# Redesigning a three-helix minibinder against the ribosomal protein bS6

The surface in question is one face of a β-sheet, greasy along its middle strands and edged with charge, together with the loops beside it. It belongs to the target, the small ribosomal subunit protein bS6 from a member of the Bacillota. The binder is a 69-residue minibinder of three helices. Every structure and every verdict on binding given here was computed, and none was measured at the bench.

Target sequence: MRNYELLYIVKPTLDDEAREATLNKIKDIITSANGEVGEVDVWGSRKLAYPIQKFRDGVYTLVNFKADVDFPKELDRRLKIAEDVIRHVIVAQDEK

Starting binder sequence: DEEEEETDEEKLARFRKILQRIIEQVYAKKVSTEEALEQLGSLLRAARRQGVDKSFIFEVRAALLDVAQ

Folding the sequences together gives this model.
């Protein structure tokens, strides 16, 4: 079991119910793989100090989770086809 | 090793320079997407461990999202 963070952006036009449904679906994917969902932090919309290519408006959500090393690849595949998730990244948090 | 040797502002400045270098290498195509994600991930972990300002940590996360597309 390793510590990861998922950072994802959903469309800014989603209502609260749709945003919560997306988050719950992600939590279910993690727990169904015997992962553990940790702290969830909703950042909201933000502007960056640096010009980053293709930065998108949207609601940014951070999900901390623990899972086996093989699981993040599966989560990545699932999020690539999620309609309401416009961007995501999974980052290992454990330093060796 | 050494005791505390940086102020919070000096630490932030050092971390911002590292982030800027990584971004420049990505735009210059000097690093692969995979290598960029690895470097940004390492920067994120170091910044969190050393208690760097939360706004900077958010900037690193945004860079990760930009590169991961």
């Amino acid at each position: 079991m390793r510590n990861y963070e998922l950072l994802y952006i959903v469309k800014p036009t989603l209502d609260d119910e749709a945003r919560e449904a997306t988050l719950n679906k992600i939590k279910d994917i993690i727990t169904s793989a015997n992962g553990e969902v940790g702290e969830v932090d909703v950042w909201g919309s933000r502007k960056l100090a640096y010009p980053i290519q293709k930065f998108r408006d949207g609601v940014y959500t951070l999900v901390n989770f623990k899972a086996d090393v093989d699981f993040p690849k599966e989560l990545d595949r699932r999020l690539k086809i999620a309609e309401d998730v416009i961007r995501h990244v999974i980052v290992a948090q454990d330093e060796k | 090793d050494e005791e505390e040797e940086e102020t919070d502002e000096e630490k932030l400045a050092r971390f911002r320079k590292i982030l800027q270098r990584i971004i420049e290498q990505v735009y210059a195509k000097k690093v692969s997407t995979e290598e960029a994600l690895e470097q940004l991930g390492s920067l994120l972990r170091a910044a969190r461990r050393q208690g760097v300002d939360k706004s900077f940590i958010f900037e690193v996360r945004a860079a990760l999202l930009d590169v991961a597309q």

In the starting model, helix 3 of the binder lay over the sheet. Its L65 covered target residues L7, I9, Y60, R87, H88 and V89, its L64 touched V91, and its F58 sat on W43, R46 and L48. Arginines of helices 2 and 3 handled the charged rim: R48 and R61 paired with the target's E5, and R49 with E95. Helix 1 reached the loop around Y50 and P51 through R16, L19 and Y27. Each trial below altered the template, meaning the best-ranked design up to that point.

1. Y27->W + L65->G: a worse binder, by prediction, so the template stayed as it was. Y27, on helix 1, had hydrogen-bonded to the backbone of the target's P51; W27 packed against Y50 and P51 instead. L65, at the center of helix 3, had covered six target residues, and G65 held none of them. The binder also settled in a different position. Glycine has no side chain to fill a greasy surface, which probably contributed, though the two swaps were not separated.

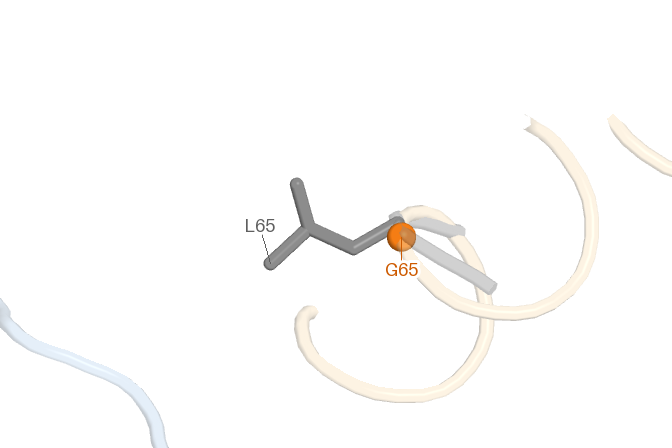
Close-up of L65->G, old side chain gray and new one orange, with the old binder laid onto the new pose; target residues would be blue, but none is close enough to be drawn. Dashes in these pictures mark polar contacts in a single prediction; the description keeps to bonds found in a majority of the models.

2. Model output for F58->L + E59->M: severely impaired binding to the target. The template was kept. Both positions lie early in helix 3. F58 had packed on W43, R46 and L48, while E59 had rested on L48 and A49 and hydrogen-bonded to the backbone of A49. The model could not place the variant reliably, so its new contacts are unknown. Methionine is a poor substitute for glutamate in hydrogen bonding, a likely part of the loss.

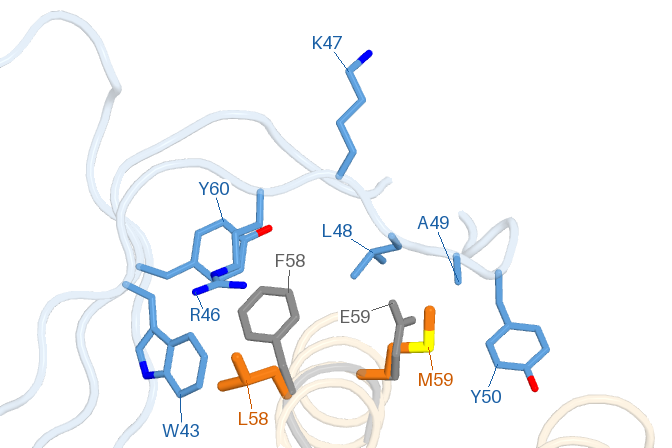
Close-up of F58->L and E59->M, the variant laid onto the earlier design's pose, near target residues W43, L48, A49 and Y50.

3. Summary line: L64->K + D66->A and predicted binding to the target. Direction: steeply downward. Neither swap was carried forward. On helix 3, L64 had packed on the target's V91, and D66 had touched I52 and formed a salt bridge with R87. No dependable placement emerged for the variant. Lysine brings a charge to a spot that had faced a greasy valine, and alanine cannot pair with R87; either change could have hurt.

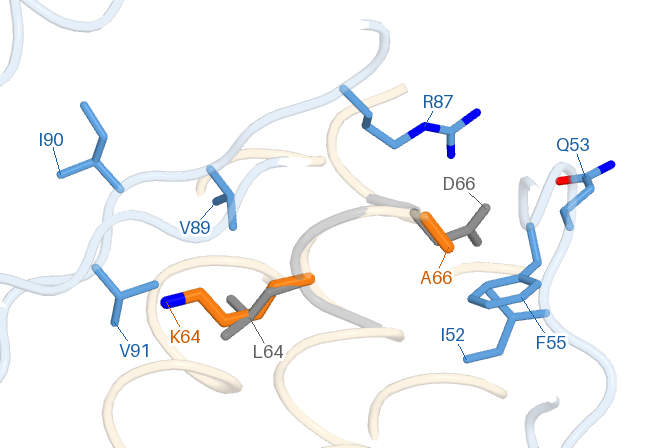
Close-up of L64->K and D66->A, the variant laid onto the earlier design's pose, near target residues I52, R87, V89 and V91.

4. R16->F + R61->Q was a predicted loss for binding, and the template was unchanged. R16, on helix 1, had both packed on and hydrogen-bonded to Y50. R61, on helix 3, had lain across E5 and L7 and paired with E5's charge. The variant's placement was too uncertain to read contacts from. Glutamine is neutral, so it could not have kept the salt bridge to E5, a plausible share of the cost.

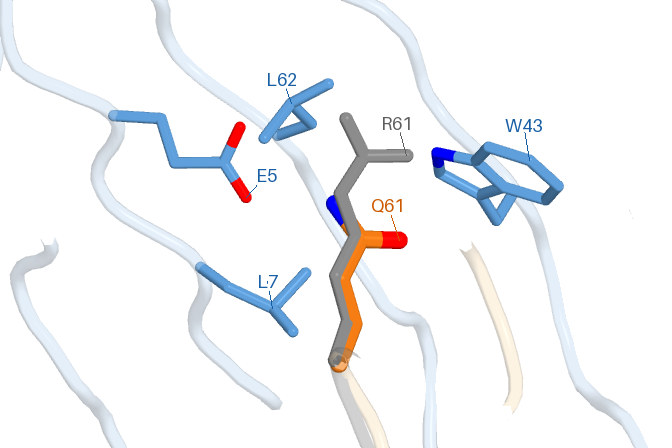
Close-up of R61->Q, the variant laid onto the earlier design's pose, near target residues E5, L7, W43 and L62.

5. Y27->F + R45->N + A68->F: a much worse binder, as modelled, and the template stood. Y27 had hydrogen-bonded to the backbone of P51. R45, on helix 2, had done the same with the backbone of A92 while packing on Q93, and A68, in the loop after helix 3, had touched V89. Where the variant would sit was unclear. Phenylalanine lacks the hydroxyl that tyrosine offers for hydrogen bonding, one likely deficit among three swaps.

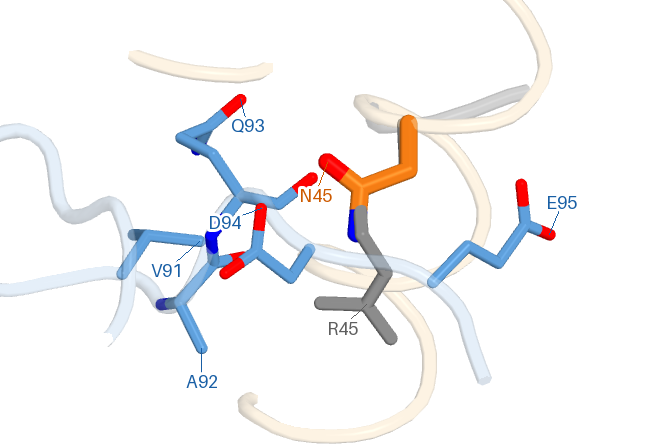
Close-up of R45->N, the variant laid onto the earlier design's pose, near target residues A92, Q93, D94 and E95.

6. Model output for E59->L + L65->A + A68->P: heavily impaired binding to the target. The template held. The swaps touched E59's hydrogen bond to the backbone of A49, L65's broad cover over L7, I9, Y60, R87, H88 and V89, and A68's contact with V89. The prediction gave no trustworthy arrangement to replace them. Alanine is much smaller than leucine and probably left part of the greasy surface uncovered, but the three swaps cannot be told apart.

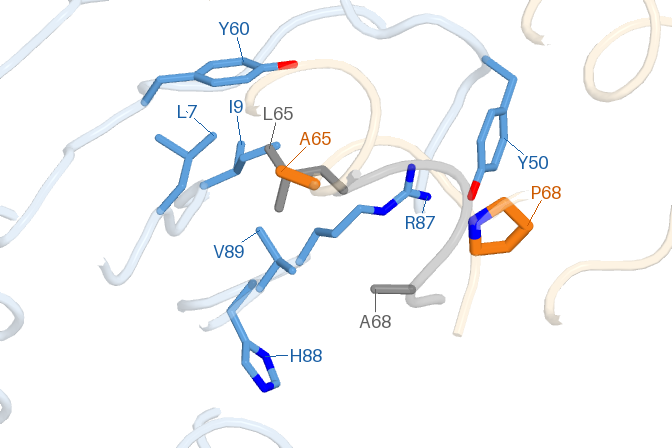
Close-up of L65->A and A68->P near target residues L7, I9, Y60, R87, H88 and V89.

7. Summary line: Y27->F + R48->T + R61->N and predicted binding to the target. Direction: downward. The template was retained. R48 on helix 2 and R61 on helix 3 had both formed salt bridges with the target's E5; R48 had also hydrogen-bonded to Q93, and Y27 to the backbone of P51. The variant had no well-defined pose. Threonine and asparagine are both neutral, so E5 probably lost its two charged partners at once.

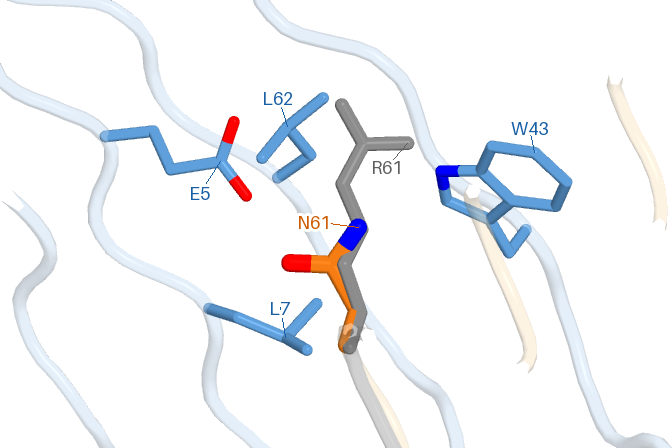
Close-up of R61->N, the variant laid onto the earlier design's pose, near target residues E5, L7, W43 and L62.

8. A62->I was a predicted gain for binding, and it was carried into the template. Position 62 is on helix 3, facing the target. A62 had touched only L48, whereas I62 packed on L48, F55 and Y60. This was a single swap, so the gain belongs to it. Isoleucine is larger than alanine and equally greasy, and it presumably filled space that alanine had left open.

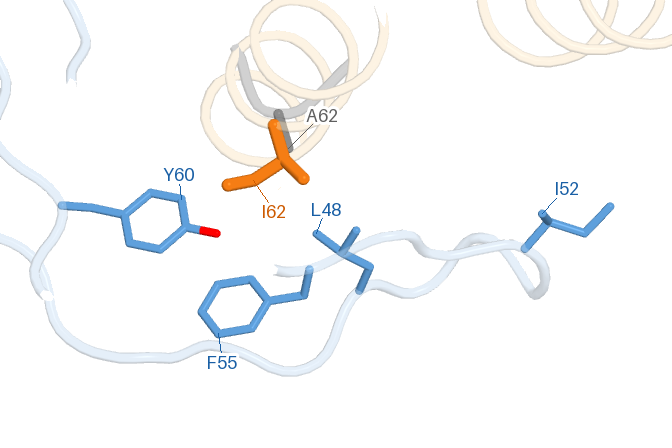
Close-up of A62->I near target residues L48, I52, F55 and Y60.

9. F58->E + A68->W: a far worse binder, the model predicted, and the template, now carrying I62, was kept. F58 had been packing on W43 and R46, and A68 on V89. The variant's position on the target could not be resolved with any assurance. Glutamate puts a negative charge where a ring had lain against W43, probably a poor exchange, although the bulky W68 arrived with it and may share the blame.

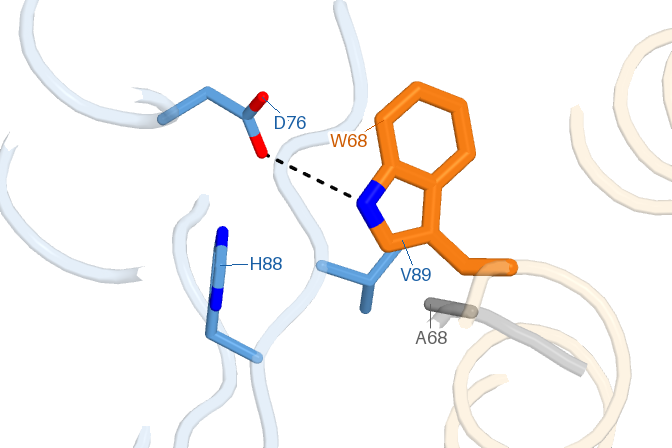
Close-up of A68->W near target residues D76, H88 and V89.

10. Model output for A68->V: impaired binding to the target. The template did not change. A68, in the loop after helix 3, had packed on V89. V68 kept no lasting contact with the target, and the whole binder took up a different position. With only one swap made, the loss is its own. Valine is just as greasy as alanine, so its extra bulk is the likelier problem.

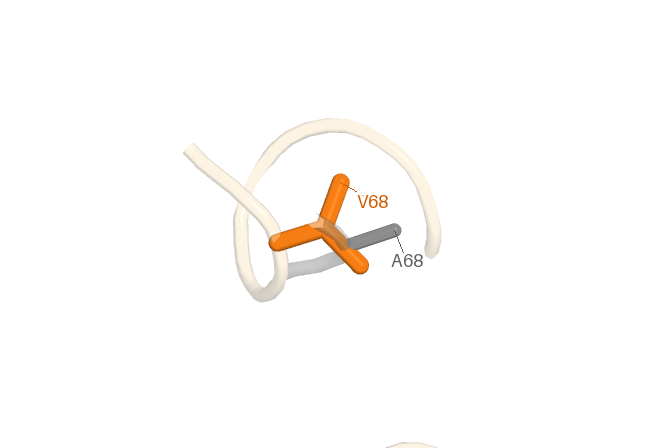
Close-up of A68->V, the old binder laid onto the new pose; no target residue is close enough to be drawn.

11. Summary line: L37->Y + R61->K + L65->I and predicted binding to the target. Direction: sharply downward. The template remained. L37, on helix 2, had only grazed V89. R61 had paired with E5 and packed on L7 and W43, and L65 had kept its wide cover, with its backbone hydrogen-bonded to R87. The model offered no firm pose for the variant. Lysine keeps the positive charge and isoleucine the greasiness, so the old contacts do not explain so large a drop.

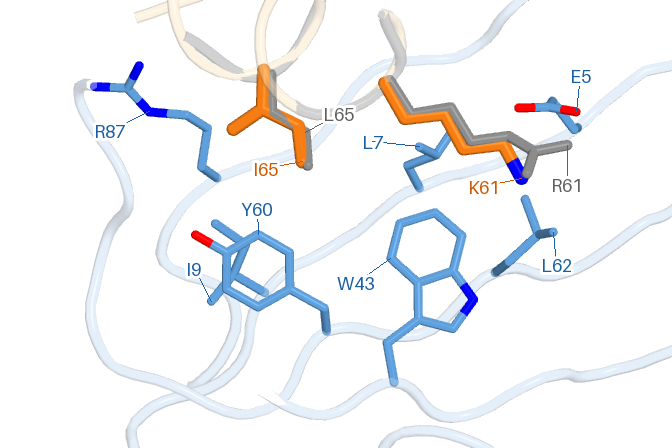
Close-up of R61->K and L65->I, the variant laid onto the earlier design's pose, near target residues E5, L7, I9, W43 and R87.

12. E24->N + R45->D + L65->I was a predicted loss for binding, and a large one; the template was left alone. E24, on helix 1, had been at the margin of contact with Y50. R45 had hydrogen-bonded to the backbone of A92 and packed on A92 and Q93, and L65 had covered the sheet. The variant's pose was again in doubt. Aspartate reverses the charge at position 45, close to the target's acidic E95, and repulsion there may have mattered.

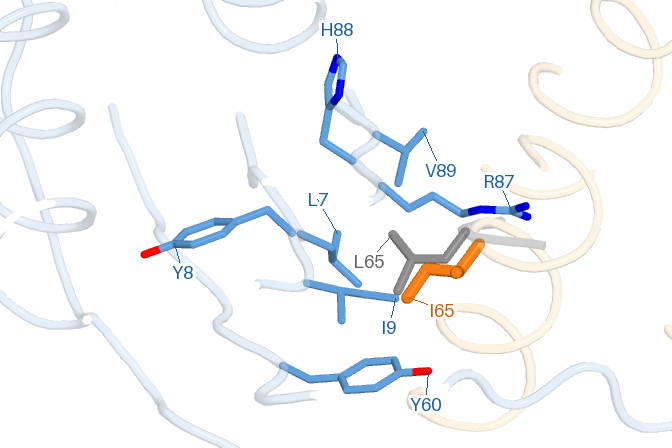
Close-up of L65->I, the variant laid onto the earlier design's pose, near target residues L7, I9, Y60, R87 and V89.

13. F58->Q + L65->I + D66->M: a much better binder, by prediction, and all three swaps joined I62 in the template. Q58 still packed on W43 but let go of R46. I65 kept L7, I9, R87, H88 and V89, exchanged Y60 for Y8, and retained its backbone hydrogen bond to R87. D66 had held R87 by a salt bridge and a backbone hydrogen bond; M66 packed on A49 and Y50 instead, its backbone hydrogen-bonded to Y50. Nearby, I62 gained W43 and R61 exchanged L7 for L62, while Q20 and I23 on helix 1 lost Y50. Methionine's long, greasy side chain probably suited A49 and Y50, but the trial does not show which swap did the most.

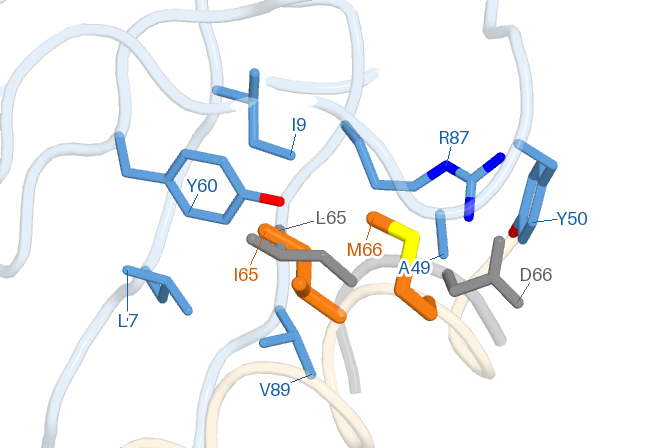
Close-up of L65->I and D66->M near target residues L7, I9, A49, Y50, R87 and V89.

14. Model output for R61->V: strongly impaired binding to the target. The template was kept. R61 had packed on E5, W43 and L62 and formed a salt bridge with E5. V61 touched L7 and W43, and the binder shifted. Y27 and I62 picked up contacts with Q53 and L48, but L44 lost V91 and R45 lost its salt bridge with E95. Valine carries no charge to answer E5, the likely root of the loss, which here rests on one swap.

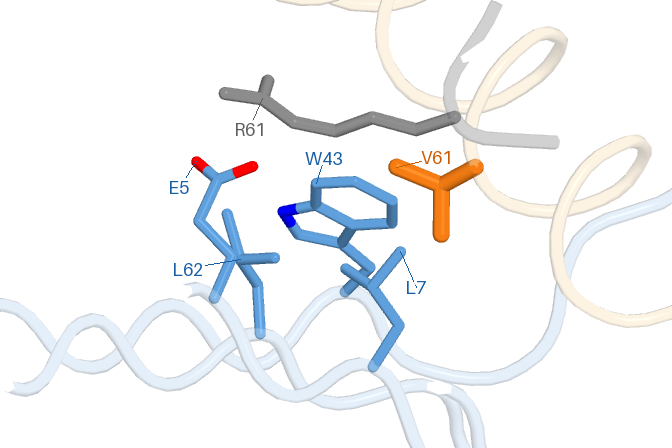
Close-up of R61->V near target residues E5, L7, W43 and L62.

15. Summary line: R48->L + I65->F + M66->S and predicted binding to the target. Direction: far downward. The template was unaltered. R48 had hydrogen-bonded to and packed on Q93, I65 had covered the sheet from L7 to V89, and M66 had lain on A49 and Y50. How the variant would dock was left unsettled. Serine is small and polar, so it probably replaced little of methionine's packing; the other two swaps may have cost as much.

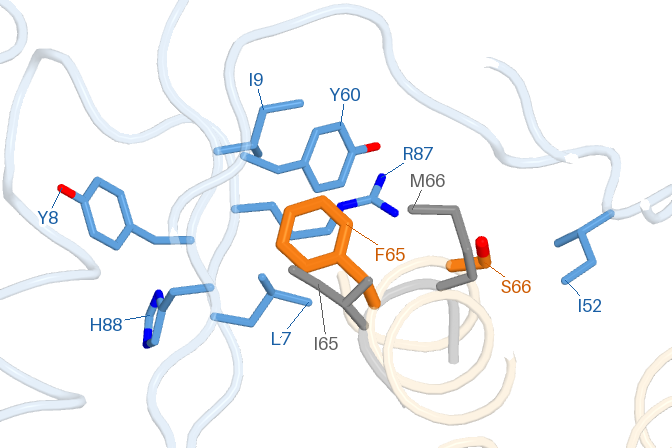
Close-up of I65->F and M66->S near target residues L7, I9, I52, Y60, R87 and H88.

16. L44->G + R48->Y + A68->W was a heavy predicted loss for binding, and the template stayed. L44, on helix 2, had packed on V91. R48 had held Q93, and A68 had packed on V89 with its backbone hydrogen-bonded to R87. The variant could not be positioned with confidence. Glycine has no side chain to offer V91, which may account for some of the drop, but three contact positions changed together.

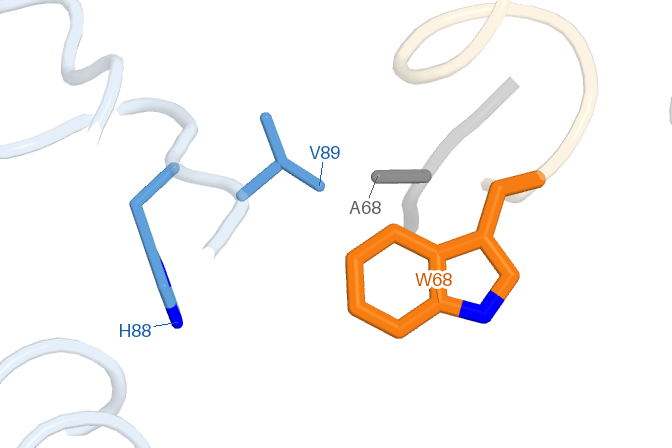
Close-up of A68->W near target residues H88 and V89.

17. L44->F + R45->A + L64->I: a far worse binder, according to the model, and the template was not replaced. L44 and L64 had both packed on V91, with L64 also on V89. R45 had hydrogen-bonded to the backbone of A92, packed on Q93 and E95, and paired with E95's charge. The docked position of the variant was uncertain. Alanine cannot make that salt bridge, a probable part of the loss, though nothing here isolates it.

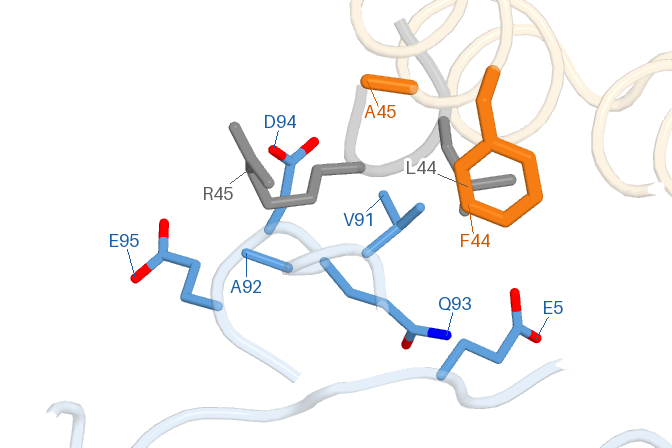
Close-up of L44->F and R45->A near target residues V91, A92, Q93 and E95.

18. Model output for R45->E + Q58->D: greatly impaired binding to the target. The template was retained. R45 had paired with E95, but E45 placed a like charge close to it. D58 still packed on W43, as Q58 had, while L44 lost its contact with V91. Repulsion between E45 and E95 is the plainest reading, although the added charge at position 58 could also have contributed.

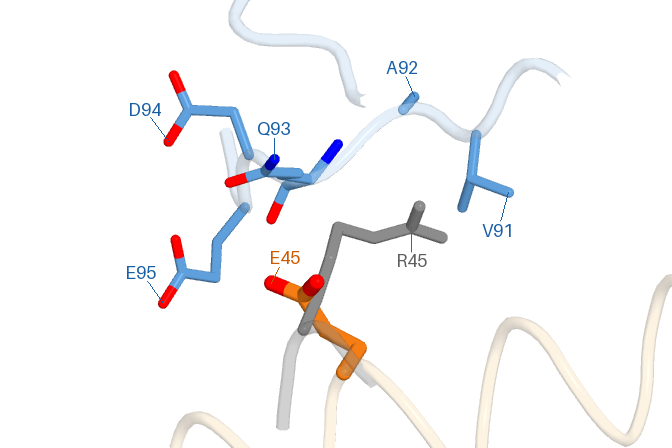
Close-up of R45->E near target residues A92, Q93, D94 and E95.

19. Summary line: D1->G + E5->G and predicted binding to the target. Direction: upward. Both swaps entered the template. They lie in the loose stretch ahead of helix 1 of the binder, whose own E5 is not to be confused with the target's E5. Neither residue had a steady contact with the target before or after, so the contacts do not explain the gain.

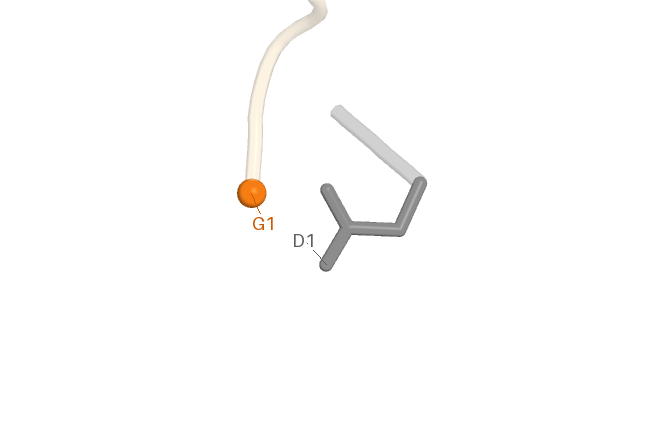
Close-up of D1->G, the old binder laid onto the new pose; no target residue is close enough to be drawn.

The best design overall was the one that came out of trial 19. It differed from the start by D1->G, E5->G, F58->Q, A62->I, L65->I and D66->M, and it was predicted to bind far better than the starting design.

Final binder sequence: GEEEGETDEEKLARFRKILQRIIEQVYAKKVSTEEALEQLGSLLRAARRQGVDKSFIQEVRIALIMVAQ

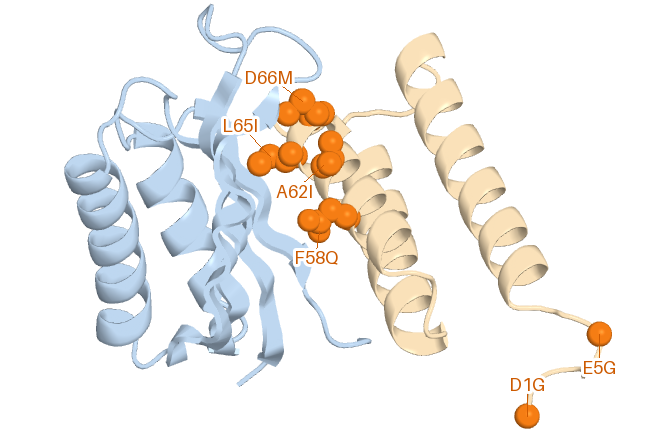
The whole final complex, target pale blue and binder pale orange, with the side chains that differ from the start shown as orange spheres.

What this target wants from a binder, as far as the predictions go, is a greasy helix over the sheet and positive charge at its rim. Position 65 carries the center, over L7, Y8, I9, R87, H88 and V89. The predictions favor a mid-sized greasy residue there: glycine, alanine and phenylalanine all appeared in losing trials. Isoleucine appeared in two losing trials and one winning one, so its edge over leucine is unproven. Position 62 favors isoleucine over alanine, the clearest gain from a single swap. Position 66 seems to suit methionine, beside A49 and Y50, though it arrived with two other swaps, and alanine and serine there were tested only in company. Leucines at 44 and 64, against V91, are best left alone, since every trial that changed them lost.

At the rim, the target's E5 and E95 call for arginine. R61 has the firmest support, because valine alone was costly there and no substitute did well, not even lysine in a combination. Arginine is also favored at 45 and 48, where every replacement fell in a losing trial, always alongside other swaps. R49 pairs with E95 but was never varied. Acidic residues at 45 look especially unwise.

Next to W43, position 58 tolerated neutral glutamine, while both acidic versions sat in losing combinations. Position 68, against V89, should stay small: valine alone hurt, and phenylalanine, proline and tryptophan all came in losing sets. On helix 1, changes to Y27 never accompanied a gain, but none was tried by itself. Finally, trimming acidic residues from the loose front end may help, for reasons the contacts do not reveal.